Side-chain swaps in a minibinder against a Synechococcus PEP-CTERM protein

The site on this target, a PEP-CTERM sorting domain-containing protein from an unclassified Synechococcus, mixes nonpolar side chains with acidic ones across several strands and loops. A binder has to cover the oily patches without stranding the neighbouring carboxylates away from water or a polar partner. The binder here is a 67-residue minibinder. All structures and effects come from computer prediction, and none is confirmed by experiment.

Target sequence: MSAPDALTSNLFNSILWSWNYVGIDSDTGRTIRASGQFLSDIDPDSQDFYAIQRIQGSRNRVRIDGLWPAGKAIPGNIDPITGEPYNGDNRIRQNDDDRERAQLTSAGFQFSLRDGTFANVFFAGFLEPPITLEFFSAPPYPIGPVAPNSEDPVIFRATPLFGF

Starting binder sequence: MKLSDLKSIKDLRDYKKEHEVIPVYFKNKKTGDIYKTKSLSYKAYRLNNSKDWVQISEKEFKKLLAQ

Here is the predicted structure of the unmutated complex.
């Protein structure tokens, strides 16, 4: 038994990140503002991505409920051609100055909010110039042609707070 | 690619004006299914690259939706 070992393991086996993004909701003209913290693994993959394990924060003053599982799409995030879900992967990497590479994959990270809404934030490499997009999903969680969902450009940044 | 060029809300407004973030409407030529999204969305990107889907006007979309 060792409670100190478990606490020590948590403190040394995770990276804490500060993240934020801003955007403009093209339907309402209102600013999108979200911010919080990630807790990720310490061992990156071959492309320098760390697996996000926990998220805290808020979007437009609505508290984040939690990280939506990697490999499962948030409601409404469906390919309209194939019907296949668009799954987030919950990965983050450090932004290297002047490398001009995204901190998110094309699958991006995803989370639920306490009001029953969801967000998936991902790198849209298919655009020119490439930009990060937010897919925001709200009840009734559209499947079909008339969705209240939005997909808007955002400026996303995350910075490790611990480990420098 | 120049990700460093977008640092502020002003930059985002300029980006959205330059790239016309507007509603777009599609119809599947084989099934008659319809879909509404935005011009910069991944869904629009996918639909624009599909042979079975064509972009239609808002007027035609509303007509088809009413059926």

Each candidate is made from, and compared with, the best design up to that point, called the parent sequence. Swapped positions always belong to the binder.

The first candidate swaps K to H at position 38 and S to H at position 41. K38, on the second strand, hydrogen bonds to target S26 and forms a salt bridge with D27, while S41 sits in a loop against target E151. The complex is predicted to bind far less tightly than the parent, and the swaps are discarded. No reliable pose emerges. Lost charge at 38 or added bulk at 41 could be responsible.

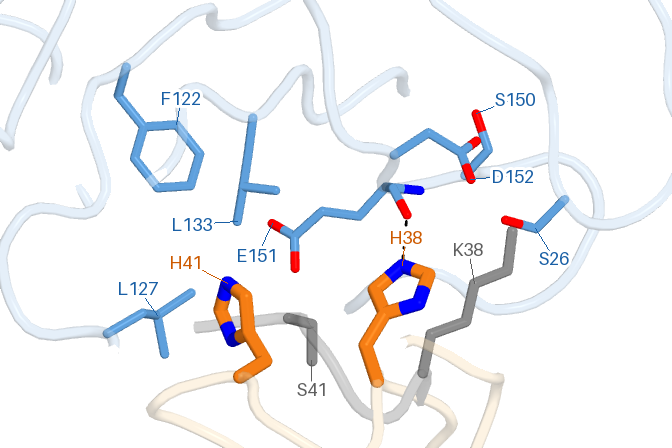
K to H at 38 and S to H at 41 near target S26, E151 and D152, with old side chains gray, new ones orange and target residues blue. These views use one predicted model apiece and draw its polar contacts as dashes; the text follows the consensus of the predictions, so the two can differ.

In the second helix, R46 forms a salt bridge with target D79 and rests on I81. Consider R to H at position 46, which tends to worsen predicted binding and is not kept. Histidine still touches both residues but offers D79 a hydrogen bond in place of the salt bridge. A short, mostly neutral ring is probably a poorer partner for a carboxylate.

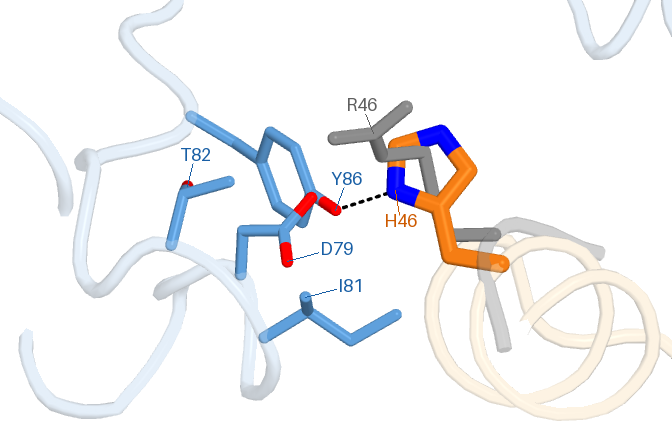
R to H at 46 beside target D79 and I81.

The next candidate swaps L to M at position 40 and W to L at position 53. L40 lies against target L127, and W53 only grazes target P80 and I81. One would expect this variant to bind far more weakly, so the parent stands. It has no dependable pose, and the contacts do not reveal which swap matters.

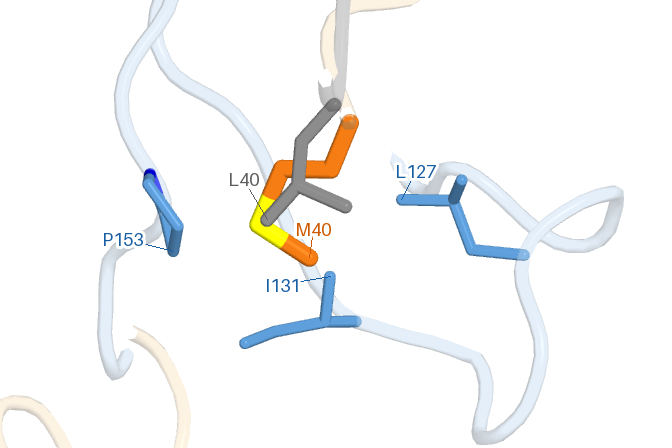
L to M at 40 near target L127, I131 and P153.

Y to V at position 35 replaces a ring lying on target P80, and K to R at position 38 replaces the partner of target S26 and D27. The modelled complex binds about as tightly as the parent, which is retained. V35 makes no lasting contact, whereas R38 keeps both partners and adds a salt bridge to target D152. The changes may offset each other, or both may be minor.

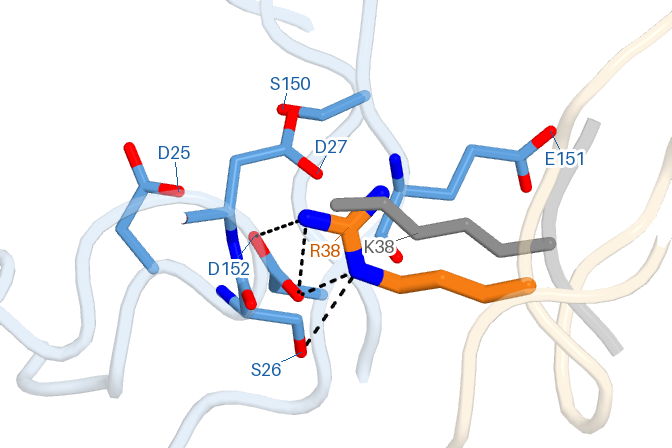
K to R at 38 among target S26, D27 and D152.

Y15, in the first helix, covers target P129, I131 and P153, and L47, in the second, covers target P80 and I81. Consider Y to L at position 15 with L to S at position 47, which tends to worsen predicted binding greatly and is rejected. The binder finds no convincing placement. Each swap shrinks a side chain on a nonpolar patch, so either could contribute.

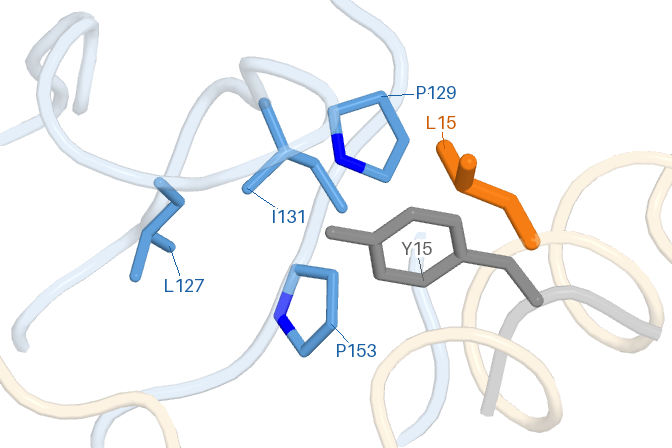
Y to L at 15 near target P129, I131 and P153.

Another candidate swaps L to V at position 3 and Y to F at position 45. L3 contacts target E100, R101, A102 and F123, and Y45 contacts target F126. One would expect the variant to bind about as tightly, and the parent is unchanged. V3 loses only F123, and F45 stays on F126, suggesting that the hydroxyl at 45 adds little.

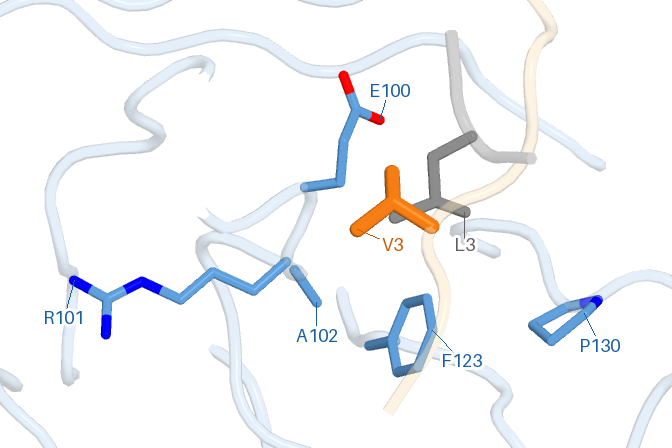
L to V at 3 near target E100, R101, A102 and F123.

L to Y at position 12 is paired with K to Y at position 36. L12 nestles against target V22, G23, P153 and I155, while K36 brushes target P145. The complex is computed to bind less tightly, and neither swap is kept. Y12 trades the leucine's contacts for target I24, Y36 reaches target P148, and binder Y15 loses target I131. The ring at 12 may be too large for its place, although the pairing leaves this unproven.

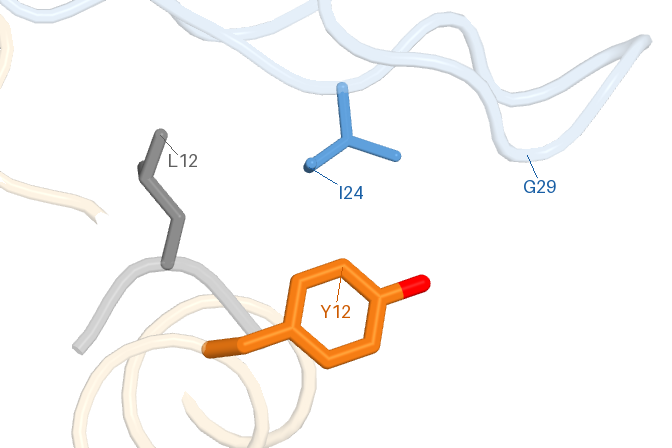
L to Y at 12 with target I24 and G29, the old binder laid onto the new pose.

L3 lies by target E100 to A102 and F123, while Y42 rests on target Y86 and F126 and makes a backbone hydrogen bond to E151. Consider L to Y at position 3 with Y to F at position 42, which tends to improve predicted binding and becomes the parent sequence. Y3 occupies a different patch, on target I131, T132 and I155, and hydrogen bonds to T132 and the backbone of V154 and F156. F42 keeps the old contacts and adds target F122. Tyrosine plausibly suits strands that offer both nonpolar surface and polar groups, but neither swap is tested alone.

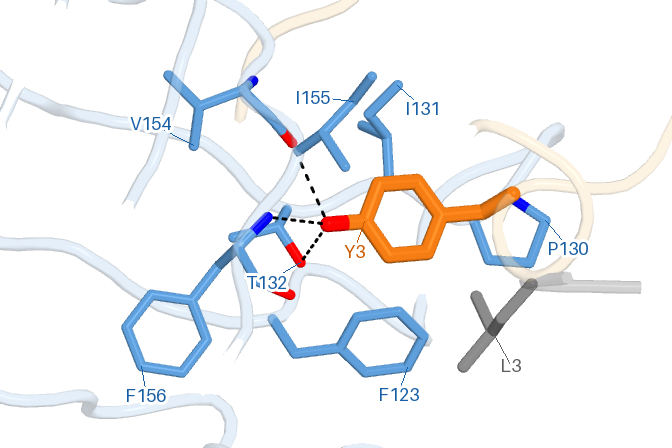
L to Y at 3 among target I131, T132, V154, I155 and F156.

The following candidate swaps L to A at position 6 and L to F at position 47, where the leucines touch target I155 and P80 respectively. One would expect weaker binding, and the candidate is dropped. A6 hardly reaches I155, while F47 spans target P80 and I81. Reduced cover over I155 is a plausible cause, though binder Y15 and K16 also lose hydrogen bonds.

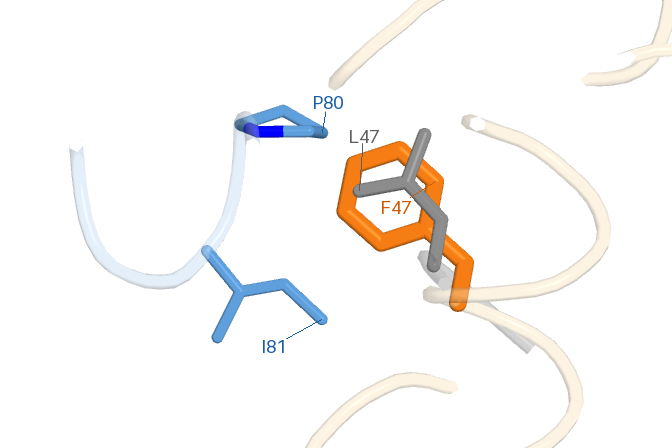
L to F at 47 beside target P80 and I81.

Y to E at position 35 replaces a ring that now touches target P80 and I143. The complex is predicted to bind far less tightly, so tyrosine stays. No trustworthy pose results. Because valine was tolerated here in an earlier pair, the likelier problem is a negative charge beside nonpolar residues on an already acidic surface.

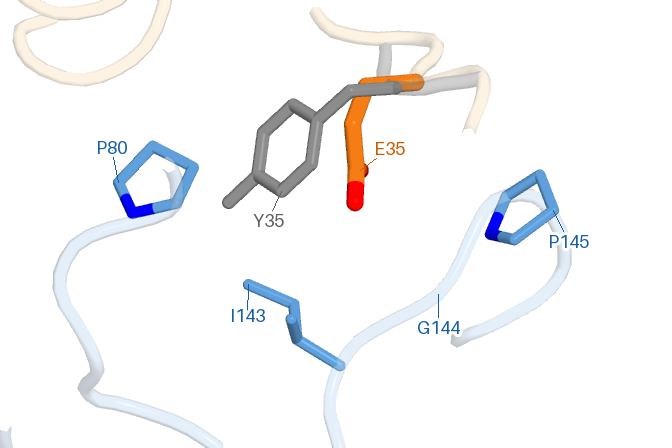
Y to E at 35 near target P80 and I143, the variant laid onto the earlier design's pose.

S41 still sits against target E151. Consider S to H at position 41 on its own, which tends to worsen predicted binding severely and is discarded. Again there is no reliable pose, probably because the ring does not fit where serine does. This swap could be enough to account for the first candidate's result.

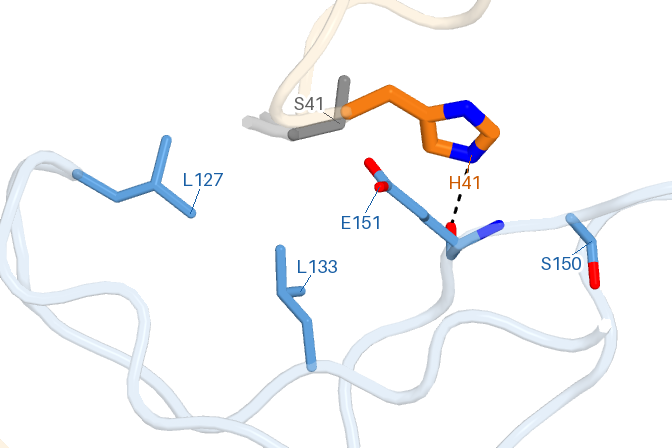
S to H at 41 near target L127, L133, S150 and E151.

K to R at position 43 comes with F to V at position 61. K43 hydrogen bonds to target N77, touches P80 and forms a salt bridge with E151, and F61 leans on target P145. One would expect the variant to bind more tightly, and it becomes the parent sequence. R43 preserves the lysine's interactions and adds packing on target Y86 and F135 and a backbone hydrogen bond to E151, while V61 makes no steady contact. The broad, flat guanidinium group probably suits this acidic and aromatic pocket, although a contribution from V61 cannot be excluded.

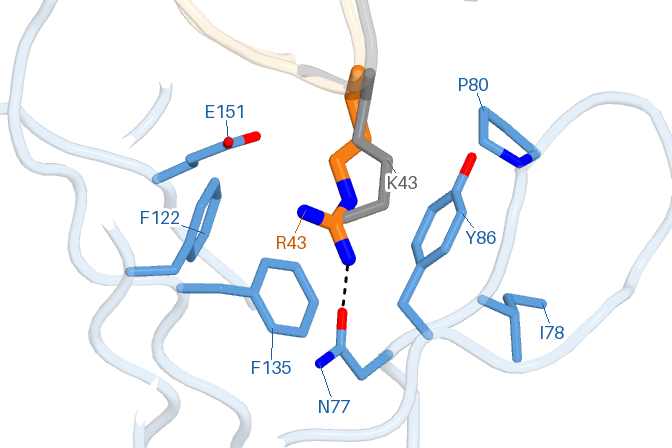
K to R at 43 among target N77, Y86, F135 and E151.

K to M at position 2 changes a residue that, in this parent, forms a salt bridge with target E100. The modelled complex binds less tightly, and lysine is retained. Methionine has no consistent target contact, which points to the lost charge pair as the cause.

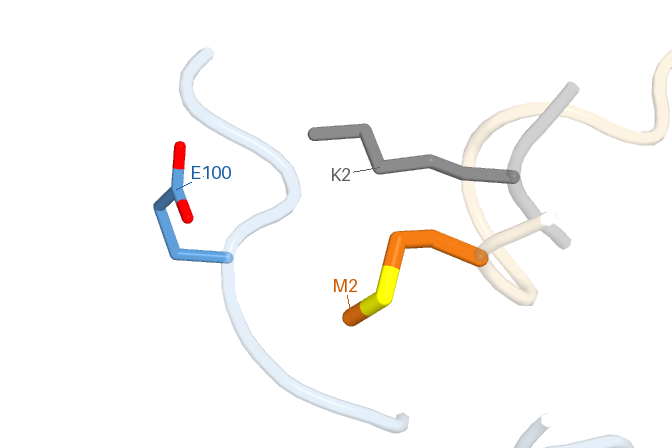
K to M at 2 with target E100.

F42 lies on target Y86, F122 and F126, and R43 engages target N77, P80, Y86, F135 and E151. Consider F to Y at position 42 with R to V at position 43, which tends to worsen predicted binding sharply and is rejected. Y42 keeps all the phenylalanine's contacts, but V43 retains only the backbone hydrogen bond to E151. The contacts implicate valine, which is short and uncharged, though the swaps are not separated.

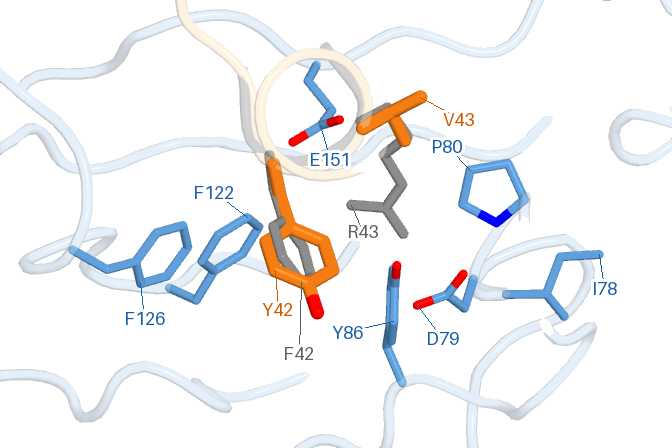
F to Y at 42 and R to V at 43 near target Y86, F122, F126 and E151.

K to N at position 2 puts an amide in place of the lysine paired with target E100. One would expect far weaker binding, so the parent stands. Asparagine also fails to hold a contact, suggesting that polarity cannot substitute for charge and reach. The contacts do not explain why it fares worse than methionine.

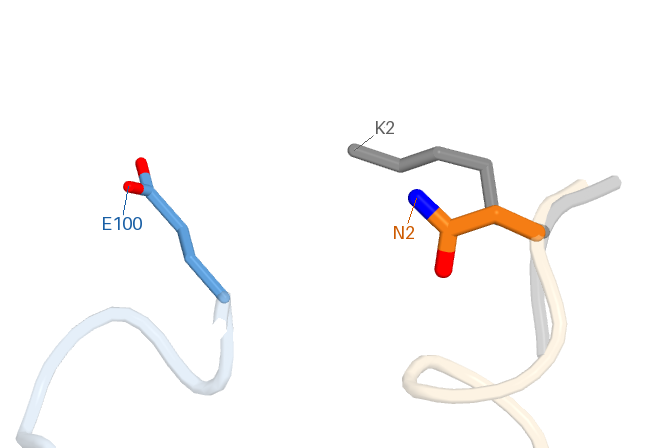
K to N at 2 with target E100.

K to M at position 16 alters a first-helix residue that hydrogen bonds to target S26 and the backbone of I24. The complex is predicted to bind more tightly, and this candidate becomes the parent sequence. M16 packs against target I24, S26 and P153, and binder L12 gains contact with I24. Methionine probably covers this largely nonpolar spot without the cost of drawing a charge out of water.

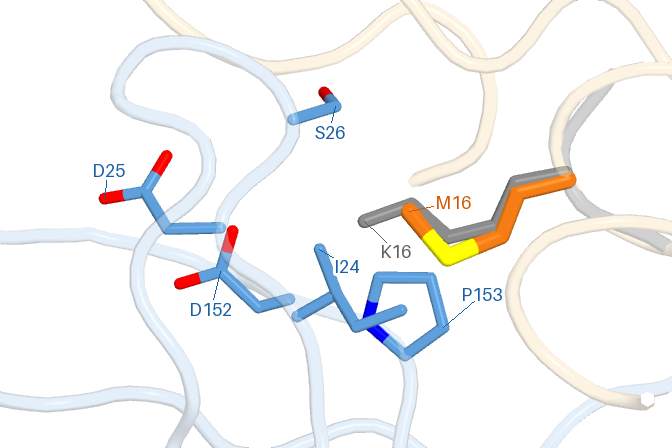
K to M at 16 beside target I24, S26 and P153.

L40 now touches target L127, P129 and I131, and R46 still engages target D79 and I81. Consider L to I at position 40 with R to K at position 46, which tends to leave predicted binding about the same and is not adopted. I40 only skims its patch, while K46 keeps the D79 salt bridge and shifts toward target P80. Together with the histidine result, this suggests that positive charge matters more at 46 than exact shape.

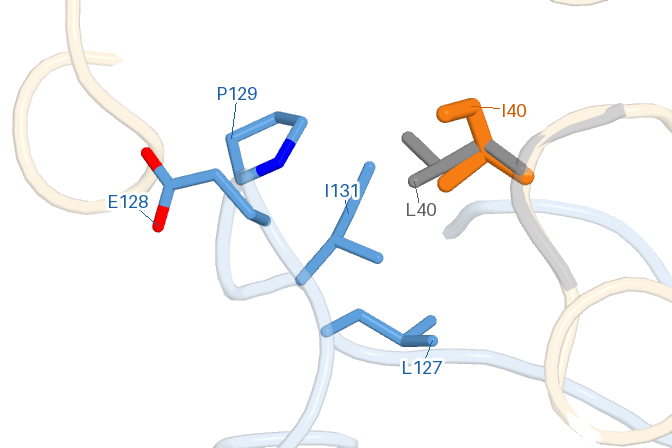
L to I at 40 near target L127, P129 and I131.

K to L at position 2 is combined with W to M at position 53. K2 pairs with target E100, and W53 lies at the fringe of target P80 and I81. One would expect weaker binding, and the swaps are dropped. M53 settles on I81, but L2 has no lasting contact. The missing salt bridge fits the other results at position 2, although M53 may also play a part.

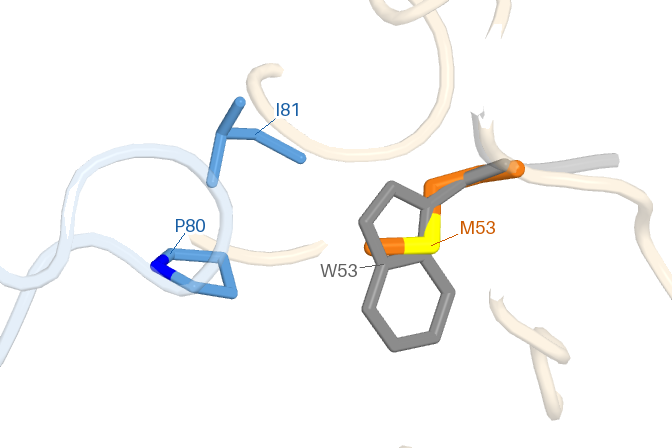
W to M at 53 beside target P80 and I81.

L to Y at position 47 enlarges a side chain resting on target P80. The computed complex binds about as tightly, and leucine stays. Y47 adds target I81, but binder Y35 loses P80 and binder R46 moves from I81 to P80, so contacts seem merely redistributed. Tolerance of a ring here also hints that alanine at 6 was the liability in the earlier pair.

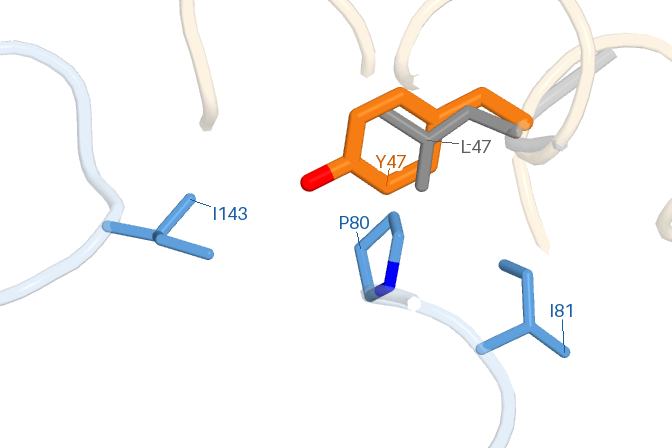
L to Y at 47 near target P80, I81 and I143.

The best design overall carries L to Y at position 3, K to M at 16, Y to F at 42, K to R at 43 and F to V at 61. It is predicted to bind far better than the starting binder, with a confidently modelled interface.

Final binder sequence: MKYSDLKSIKDLRDYMKEHEVIPVYFKNKKTGDIYKTKSLSFRAYRLNNSKDWVQISEKEVKKLLAQ

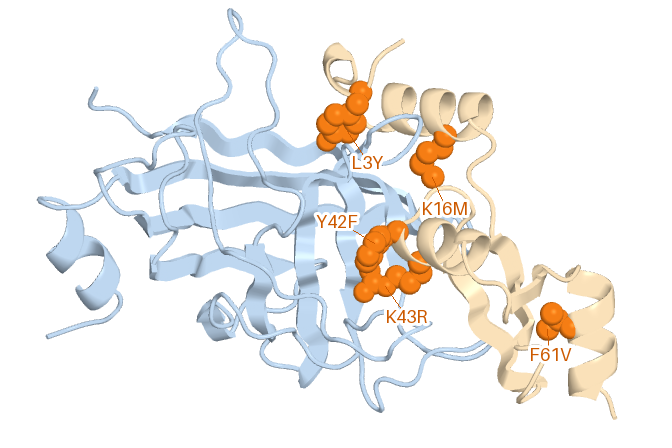
The whole final complex, with the target pale blue, the binder pale orange and side chains that differ from the start as orange spheres.

The predictions favor positive side chains that reach the target's acids: lysine at binder position 2 for E100, arginine at 43 for E151 and its aromatic neighbours, and arginine or lysine at 46 for D79 and at 38 near D152. They favor methionine at 16 over target I24 and P153. On evidence from paired swaps, they also favor tyrosine at 3 against the target strands around T132 and I155, leucine at 6 and 12, tyrosine at 15, and aromatic rings at 42 and 45 by target F126. Position 47 accepts leucine or tyrosine over target P80, and position 41 appears to need a small residue such as serine. The swaps to avoid are histidine at 41 or 46, glutamate at 35, an uncharged residue at 2 and, probably, a short nonpolar one at 43.